# Fitting an antibody to a DUF3024 protein

How does a binder cover greasy side chains while satisfying the charges and backbone groups around them? That is the problem at this site on a DUF3024 domain-containing protein from Betaproteobacteria, where leucines and aromatic rings lie among arginines, carboxylates and loops.

Target: MAFSEFELKRIEHIIGGYCINISPKDQVTWNLLHFDYDVDKQSITLVEVRPDWRDNTITRRSPFVKITYVKSSQIWKMYWLRQNLQWDRYEPCESVESLEEFVRVVSQDEYGCFFG

Starting antibody Fv: VH: EVQLQESGPSLVKPSQTLSLTCSVTGDSVTNSIWSWIRKFPGNKLEYMGYIVSDELMSYHPSLKSRISITRDTSKNQYYLQLNSVTTEDTATYYCASYLQDVWGAGTTVTVSS VL: DIVLTQSPATLSVTPGDSVSLSCRASQSVDGDLHWYQQKSHESPRLLIKYASTRESGIPSRFSGSGSGTDFTLSINSVETEDFGMYFCQQSFLRRHTFGGGTKLEIK

In silico complex, binder last:
């Protein structure tokens, strides 16, 4: 079992809150481009959401960064999706200690890996 | 209808900061994603970046170290700042909506001593 | 970066001719490929979005096709107002890029 109900609520507050904050406020613009997250087991993945080019009523979710919780050491390992669609450790910051730190590192995007 | 108008200096010296303004009329600056695009001598277009929200901008990686795109809701404007310019930055600068269905008229900026 | 290669660089035609302009991407951009026209001393104008969807107000003589890496802008029966530069642009990656352009000129 990956995350408890309490942990999922914290993830929604911090990570979901971040996704809302960086996304457009206007619904028409939001439909063109916005951000969301997915949870799978112990991983949280940020995604960019855009309309599918064939059918604009369908959305396309494109992952770009994820963290995976390691319970034994109480850290999050941080990975990014390269343009060749391979996940690699994010070498500038291979781990973070909290969801808040993850948000800060992603938002800073020091090397243009996430929003560049 | 939505209209965009660029303003700013036509001449900037090397190593200085280029600052341009895009005035938005016909809609709120907060109601869309706004971009900057430039056209070099020789008709080459470069997509410089866009502002999604006050918390998120996307910049071309070759420009990330010296570009800034911001907006001001009270003035209904968004801005381009390009630091440490060289003669290679001489271009016509356009503001445009995210998928470029609305463009400003363009403003020509020359970087010269 | 995704490189868009447009060909030919220059296309000389007589009004009434039908032409095809090519845009080839260095990797797949699915259908996130858009076409612009820019006449002398004007701002670019969006013609075709998402490979094949004509923008409102664009004459039906303009059409787009393709997906993946190979895209075509077609102009049936070129009119005198159609001469100018044509650019493709991809929005598949956040790092949007433009092609080098094709100049459509009178023969």
């Amino acid at each position: 079992m990956a995350f408890s109900e309490f942990e999922l609520k914290r993830i929604e507050h911090i990570i979901g809150g971040y996704c809302i904050n960086i996304s457009p406020k206007d619904q028409v613009t939001w439909n063109l481009l916005h951000f969301d997250y997915d949870v799978d087991k112990q991983s949280i993945t940020l995604v960019e959401v855009r309309p599918d080019w064939r059918d604009n009523t369908i959305t396309r979710r494109s992952p770009f960064v994820k963290i995976t919780y390691v319970k034994s050491s109480q850290i999050w390992k941080m990975y990014w999706l390269r343009q060749n669609l391979q996940w690699d450790r994010y070498e500038p910051c291979e781990s973070v200690e909290s969801l808040e730190e993850f948000v800060r590192v992603v938002s800073q995007d020091e090397y243009g890996c996430f929003f560049g | 209808e939505v209209q965009l108008q660029e303003s700013g200096p036509s001449l900037v010296k090397p190593s200085q900061t280029l600052s341009l303004t895009c005035s938005v009329t016909g809609d709120s600056v907060t109601n869309s994603i706004w971009s900057w695009i430039r056209k070099f001598p020789g008709n080459k277009l470069e997509y410089m970046g866009y502002i999604v929200s006050d918390e998120l901008m996307s910049y071309h990686p070759s420009l990330k170290s010296r570009i800034s795109i911001t907006r001001d809701t009270s003035k209904n404007q968004y801005y381009l700042q390009l630091n440490s310019v060289t003669t290679e930055d001489t271009a016509t600068y356009y503001c445009a909506s995210y998928l470029q269905d609305v463009w400003g008229a363009g403003t020509t900026v020359t970087v010269s001593s | 970066d995704i490189v868009l290669t447009q060909s030919p660089a220059t296309l000389s035609v007589t009004p009434g001719d039908s032409v095809s302009l090519s845009c080839r991407a260095s990797q797949s951009v699915d259908g996130d490929l858009h076409w612009y026209q820019q006449k002398s001393h004007e701002s670019p104008r969006l013609l075709i979005k998402y490979a094949s969807t004509r923008e409102s107000g664009i004459p039906s003589r303009f059409s787009g096709s393709g997906s993946g890496t190979d895209f075509t802008l077609s102009i049936n029966s070129v009119e005198t107002e159609d001469f100018g530069m044509y650019f493709c642009q991809q929005s598949f990656l956040r790092r949007h890029t433009f092609g080098g352009g094709t100049k459509l000129e009178i023969k």

All structures and binding outcomes here are computational predictions, not measurements. Heavy and light residues belong to the antibody and are numbered sequentially along each chain. Each variant is compared with the parent sequence, the best design so far.

## Light Gly31Tyr and Asp32Ala

What happens when light CDR1 gains a ring and loses a charge?

Result: The variant ranks lower. Tyr31 lies against target Trp53 and Arg54, but Ala32 gives up salt bridges to target Arg50 and Arg60, and light Asp30 loses its own to Arg60. The packing probably cannot repay the lost charge pairing.

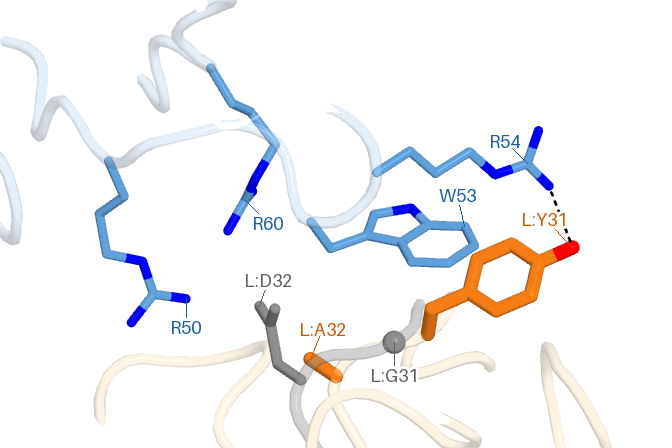
Light Gly31Tyr and Asp32Ala near target Arg50, Trp53, Arg54 and Arg60, with old side chains gray, new ones orange and target residues blue. These views use one predicted model apiece and draw its polar contacts as dashes; the discussion ignores those that don't recur across predictions.

## Light Arg95Asn

Does light CDR3 need this arginine?

Result: The ranking is essentially unchanged, and the parent stays. Arg95 rests on target Gly116, whereas Asn95 finds no lasting partner, suggesting that this contact contributes little.

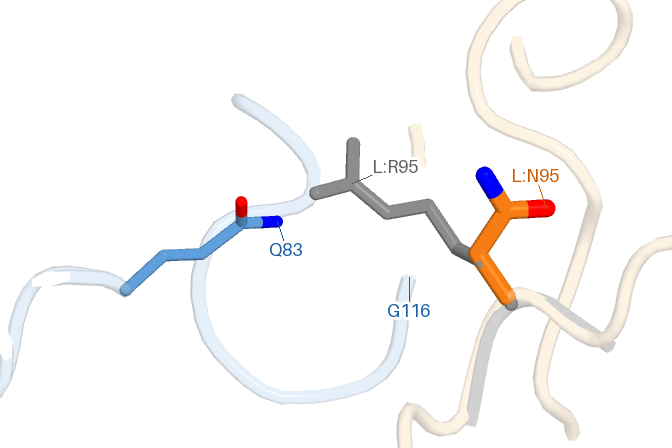
Light Arg95Asn near target Gln83 and Gly116.

## Heavy Ser32Asn and light Asp30Glu

What comes of a slightly larger polar residue in each CDR1?

Result: The calculation favors the pair, which enters the parent sequence. Heavy Ser32 only grazes target Thr29, while Asn32 hydrogen-bonds to it through its backbone. Light Glu30 preserves the packing on target Trp53 and the salt bridge to Arg60. Neither substitution can be credited alone.

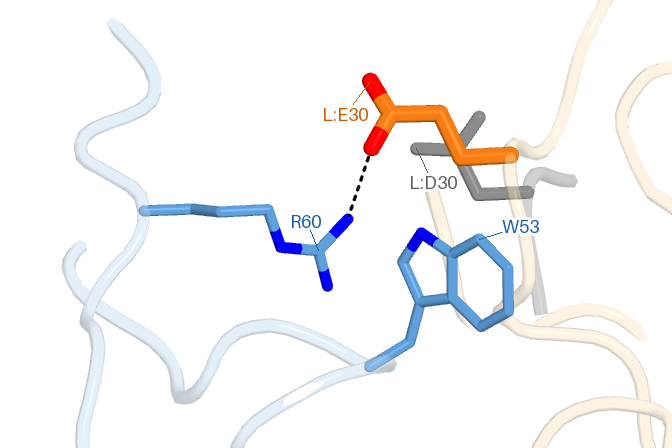
Light Asp30Glu beside target Trp53 and Arg60.

## Heavy Ser53Phe and Leu56Ile

How does a more hydrophobic heavy CDR2 fare?

Result: It ranks far lower. Phe53 trades serine's hydrogen bond to the target Ile22 backbone for packing on Asn21, Ile22 and Lys25. Ile56 loses leucine's hold on target Ile22, Phe35 and Phe115, perhaps because it branches closer to the backbone. Either loss could matter.

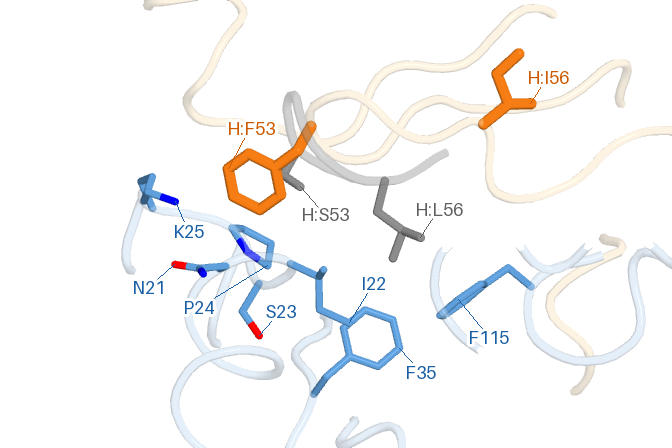
Heavy Ser53Phe and Leu56Ile near target Asn21 through Lys25, Phe35 and Phe115.

## Heavy Ser53Asp and light Phe92Tyr

What about a carboxylate in heavy CDR2 and a hydroxyl in light CDR3?

Result: The calculation strongly disfavors them. Asp53 loses the bond to target Ile22 and only skims that stretch; unlike serine, a carboxylate cannot donate a hydrogen bond. Tyr92 keeps its backbone bond to target Arg50 and adds packing on Leu85, so suspicion falls on Asp53.

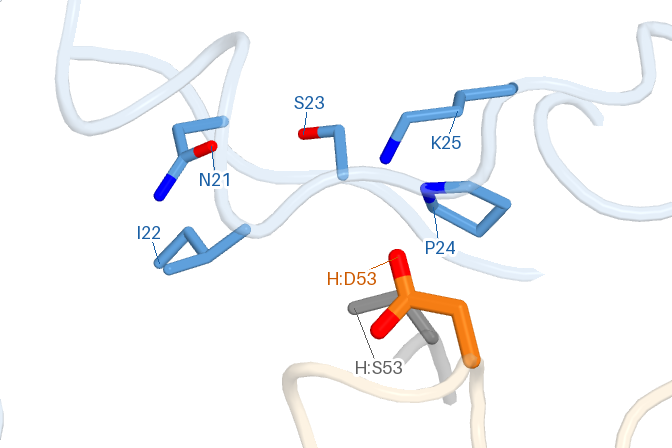
Heavy Ser53Asp beside target Asn21 through Lys25.

## Heavy Asn32Ser and Glu55Asn

What if serine returns to heavy CDR1 while CDR2 sheds a charge?

Result: The variant ranks about level, leaving the parent in place. Ser32 now retains the backbone bond to target Thr29, so that bond does not require asparagine. Asn55 packs on target Asn21 and Ile22 as glutamate does, and adds hydrogen bonds to Asn21 without evident net benefit.

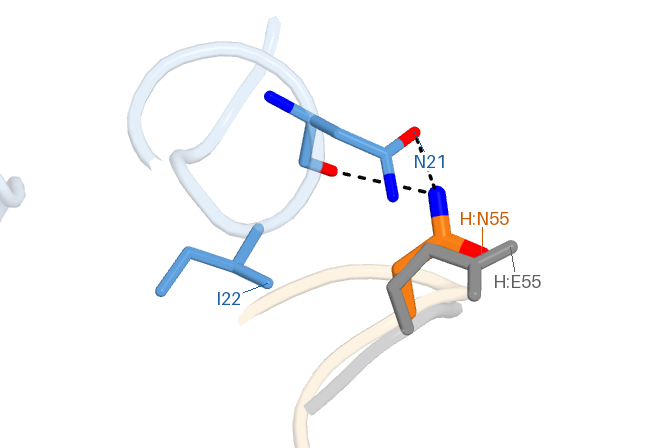
Heavy Glu55Asn beside target Asn21 and Ile22.

## Heavy Tyr98Val and light Leu93Asn

Can one CDR3 take a smaller residue and the other a polar one?

Result: This variant ranks much lower. Heavy Tyr98 packs on target Leu33, which Val98 no longer holds. Light Asn93 gives up leucine's packing on target Gln83 and merely brushes Arg50. Lost packing in both loops is a plausible cause.

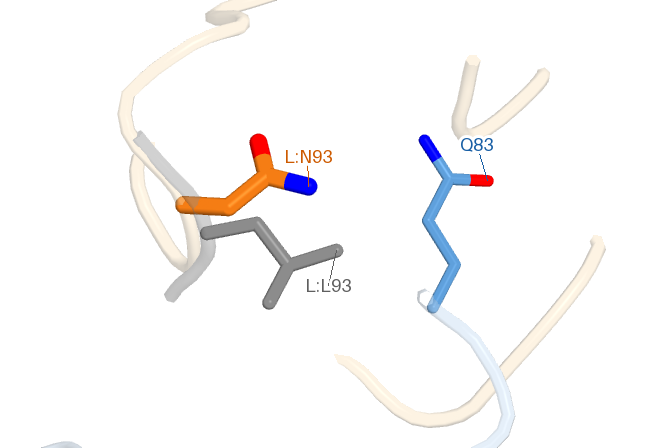
Light Leu93Asn near target Gln83.

## Heavy Tyr59Asp and light Gly31Arg

What follows from new charges in heavy CDR2 and light CDR1?

Result: The pair is disfavored. Tyr59 hydrogen-bonds to target Asp109, pairs backbones with Phe115 and packs on Gly116. Asp59 keeps none of these firmly and may be repelled by Asp109, which heavy Lys64 also releases. Light Arg31 gains packing on target Trp53, apparently too little to compensate.

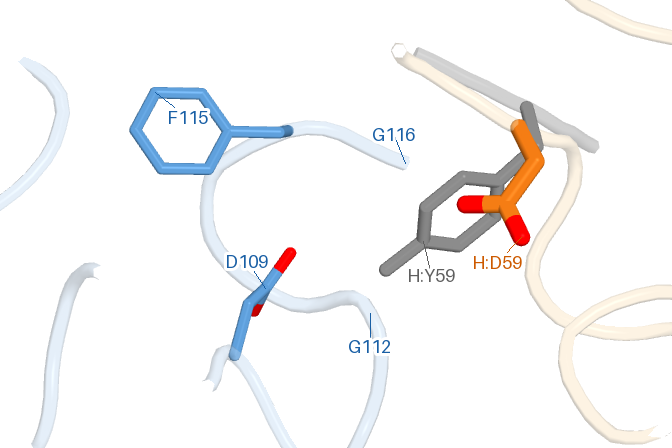
Heavy Tyr59Asp near target Asp109, Gly112, Phe115 and Gly116.

## Light Ser91Asp

Does an acid suit light CDR3?

Result: The variant ranks higher and becomes the parent. Asp91 keeps serine's backbone hydrogen bond to target Arg50 and adds a salt bridge to the same arginine, the likely source of the gain. Light Phe92 loses its bond to Arg50, while heavy Leu99 gains packing on target Leu32.

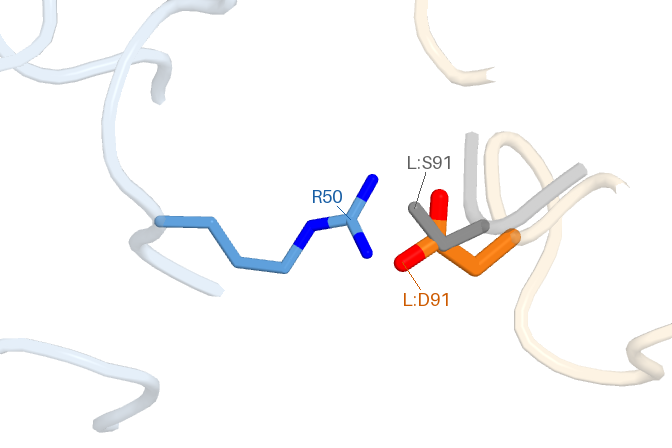
Light Ser91Asp beside target Arg50.

## Heavy Asn31Arg and Tyr98Phe

How does the heavy chain respond to a cation in CDR1 and one less hydroxyl in CDR3?

Result: The calculation favors this variant, and both substitutions carry forward. Asn31 packs on target Asp26 and bonds through its backbone to Thr29; Arg31 instead forms a salt bridge with Asp26 and lies against Val28, while heavy Thr30 bonds to Thr29. Phe98 keeps target Leu33 and adds packing on Arg50. Both charge pairing and ring packing may help.

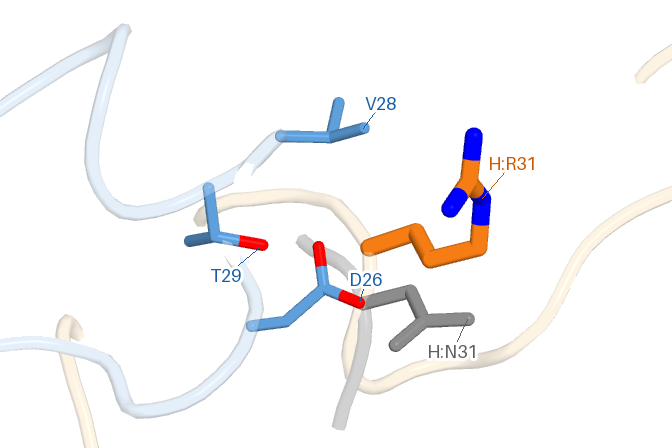
Heavy Asn31Arg near target Asp26, Val28 and Thr29.

## Heavy Ser53Tyr and light Asp32Asn

Can a phenol replace serine in heavy CDR2 while an amide replaces an acid in light CDR1?

Result: The variant ranks far below the parent. Tyr53 rests on target Lys25 and loses the Ile22 backbone bond, so a hydroxyl alone seems insufficient. The neutral light Asn32 forfeits the salt bridge to target Arg60. Both losses echo earlier variants, but their costs cannot be separated.

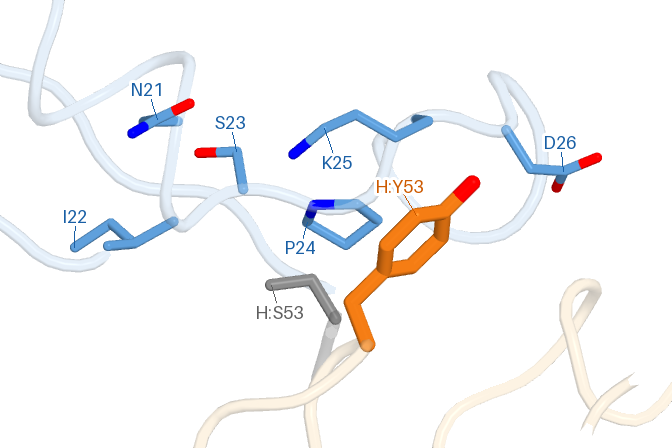
Heavy Ser53Tyr near target Asn21 through Asp26.

## Heavy Asn32Leu

Will heavy CDR1 accept a nonpolar residue of similar size?

Result: Leucine is strongly disfavored. The backbone bonds from heavy positions 32 and 30 to target Thr29 both disappear. Since serine and asparagine can each support the bond at 32, a small polar side chain probably helps the loop sit correctly.

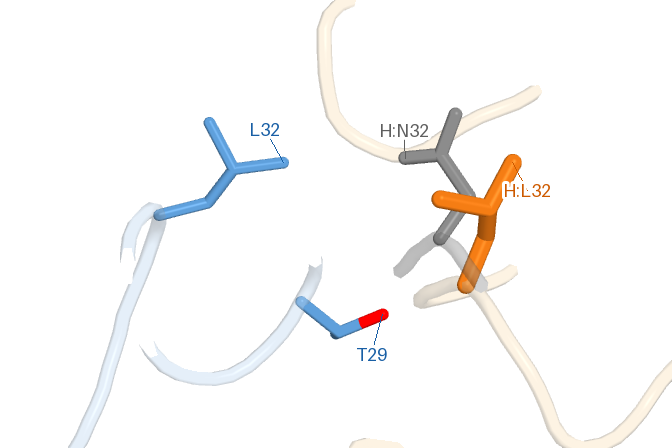
Heavy Asn32Leu near target Thr29 and Leu32.

## Heavy Ile33Phe and Phe98Met

What if heavy CDR1 gains a ring as CDR3 loses one?

Result: The variant ranks lower. Ile33 packs on target Thr29 and Leu33; Phe33 contacts Pro24, Leu33 and Phe35 in a shifted pose that loses two backbone bonds to Thr29. Met98 abandons target Leu33 and Arg50. The extra bulk at 33 may displace the loop, though the missing ring could also be responsible.

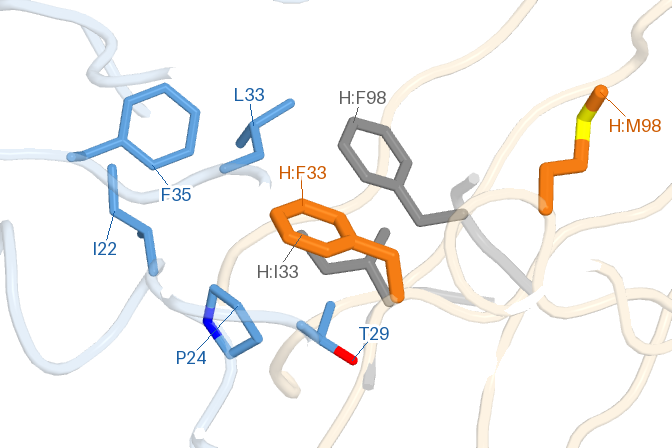
Heavy Ile33Phe and Phe98Met near target Ile22, Pro24, Thr29, Leu33 and Phe35, with the old binder laid onto the new pose.

## Light Glu55Met

Does this charge in light CDR2 matter?

Result: The calculation is indifferent, and the parent stays. Neither side chain makes lasting contact with the target.

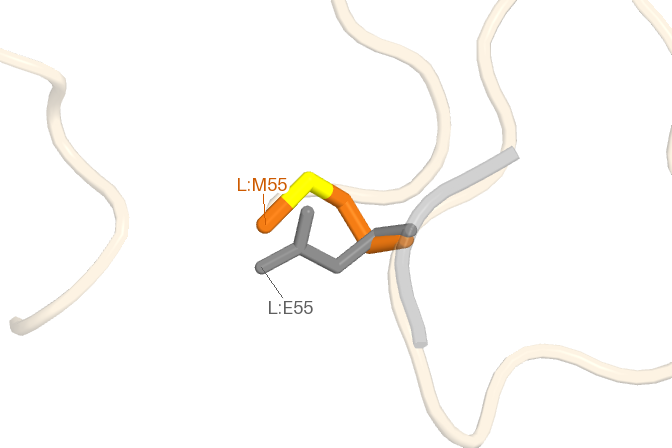
Light Glu55Met, with no target residue close enough to draw.

## Heavy Ser58Thr and light Asp91Trp

What do an extra methyl in heavy CDR2 and an indole in light CDR3 do?

Result: The ranking holds roughly steady, so neither is kept. Thr58 exchanges a bond to the target Phe115 backbone for packing on that residue. Trp91 loses both interactions with target Arg50, but heavy Tyr50 now hydrogen-bonds to it and packs on Leu33. This may compensate, suggesting that Arg50 can take different partners.

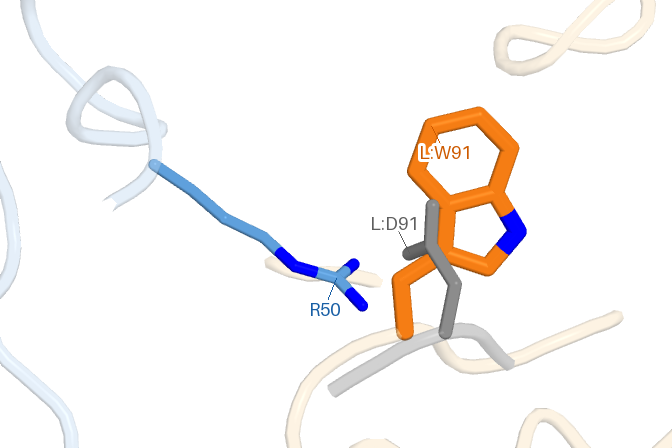
Light Asp91Trp near target Arg50.

## Heavy Met57Val and light Tyr50Met

How do smaller side chains fare in both CDR2 loops?

Result: They rank lower. Heavy position 57 only grazes target Phe115 either way, and light Met50 still packs on target Trp53. A ring may suit the indole better, but the contacts do not explain the drop.

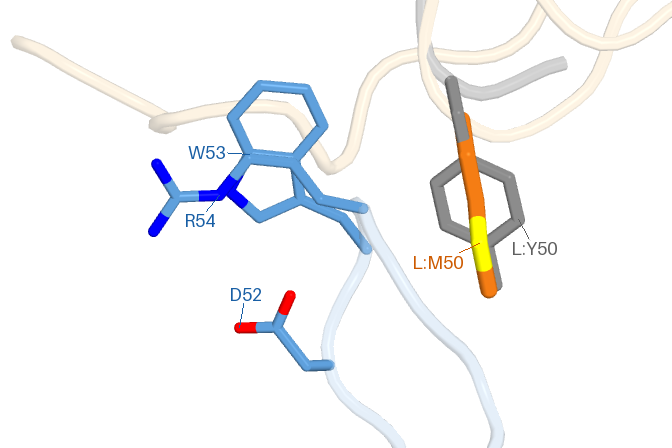
Light Tyr50Met near target Asp52, Trp53 and Arg54.

## Heavy Glu55Asn and Gln100Gly

What happens when the heavy CDR2 amide returns alongside a glycine in CDR3?

Result: The pair is favored and carried forward. Asn55 retains packing on target Asn21 and Ile22 and adds a bond to the Asn21 backbone, while heavy Lys64 gains a salt bridge to target Asp109. Neither Gln100 nor Gly100 has a steady target contact. Asn55 appears earlier in a level variant, so glycine or the changed background may contribute.

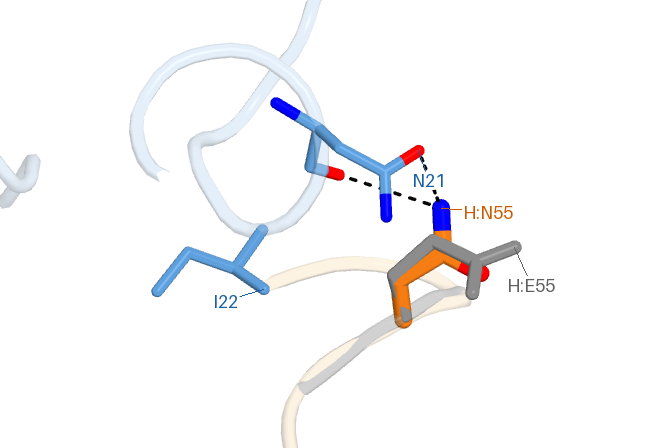
Heavy Glu55Asn beside target Asn21 and Ile22.

## What the target asks of a binder

The best design ranks far above the start, with a confidently predicted interface. It carries heavy Asn31Arg, Ser32Asn, Glu55Asn, Tyr98Phe and Gln100Gly, and light Asp30Glu and Ser91Asp.

Final sequence: VH: EVQLQESGPSLVKPSQTLSLTCSVTGDSVTRNIWSWIRKFPGNKLEYMGYIVSDNLMSYHPSLKSRISITRDTSKNQYYLQLNSVTTEDTATYYCASFLGDVWGAGTTVTVSS VL: DIVLTQSPATLSVTPGDSVSLSCRASQSVEGDLHWYQQKSHESPRLLIKYASTRESGIPSRFSGSGSGTDFTLSINSVETEDFGMYFCQQDFLRRHTFGGGTKLEIK

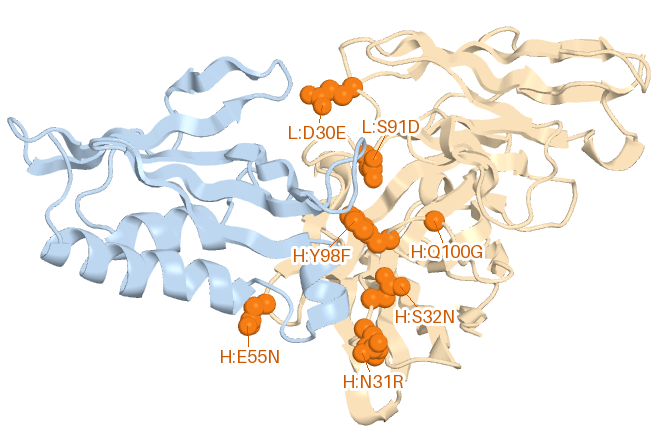
The final complex, target pale blue and binder pale orange, with side chains that differ from the start as orange spheres.

On the light chain, the predictions favor acids at 30, 32 and 91, facing target Trp53, Arg60 and Arg50, with Tyr50 also against Trp53. The acid at 91 looks replaceable when Arg50 finds another partner.

On the heavy chain, they favor Arg31 opposite target Asp26, a small polar residue at 32 beside Thr29, and Ser53 and Asn55 bonding to the Ile22 and Asn21 backbone. Ile33 and an aromatic ring at 98 cover target Leu33, Leu56 fits against Ile22, Phe35 and Phe115, and Tyr59 lies along Phe115.

The predictions argue against leucine at heavy 32 and, less directly because the substitutions come in pairs, against a ring or acid at heavy 53, an acid at heavy 59, or neutralizing light Asp32. At this site, added packing rarely appears to repay a lost backbone hydrogen bond or salt bridge.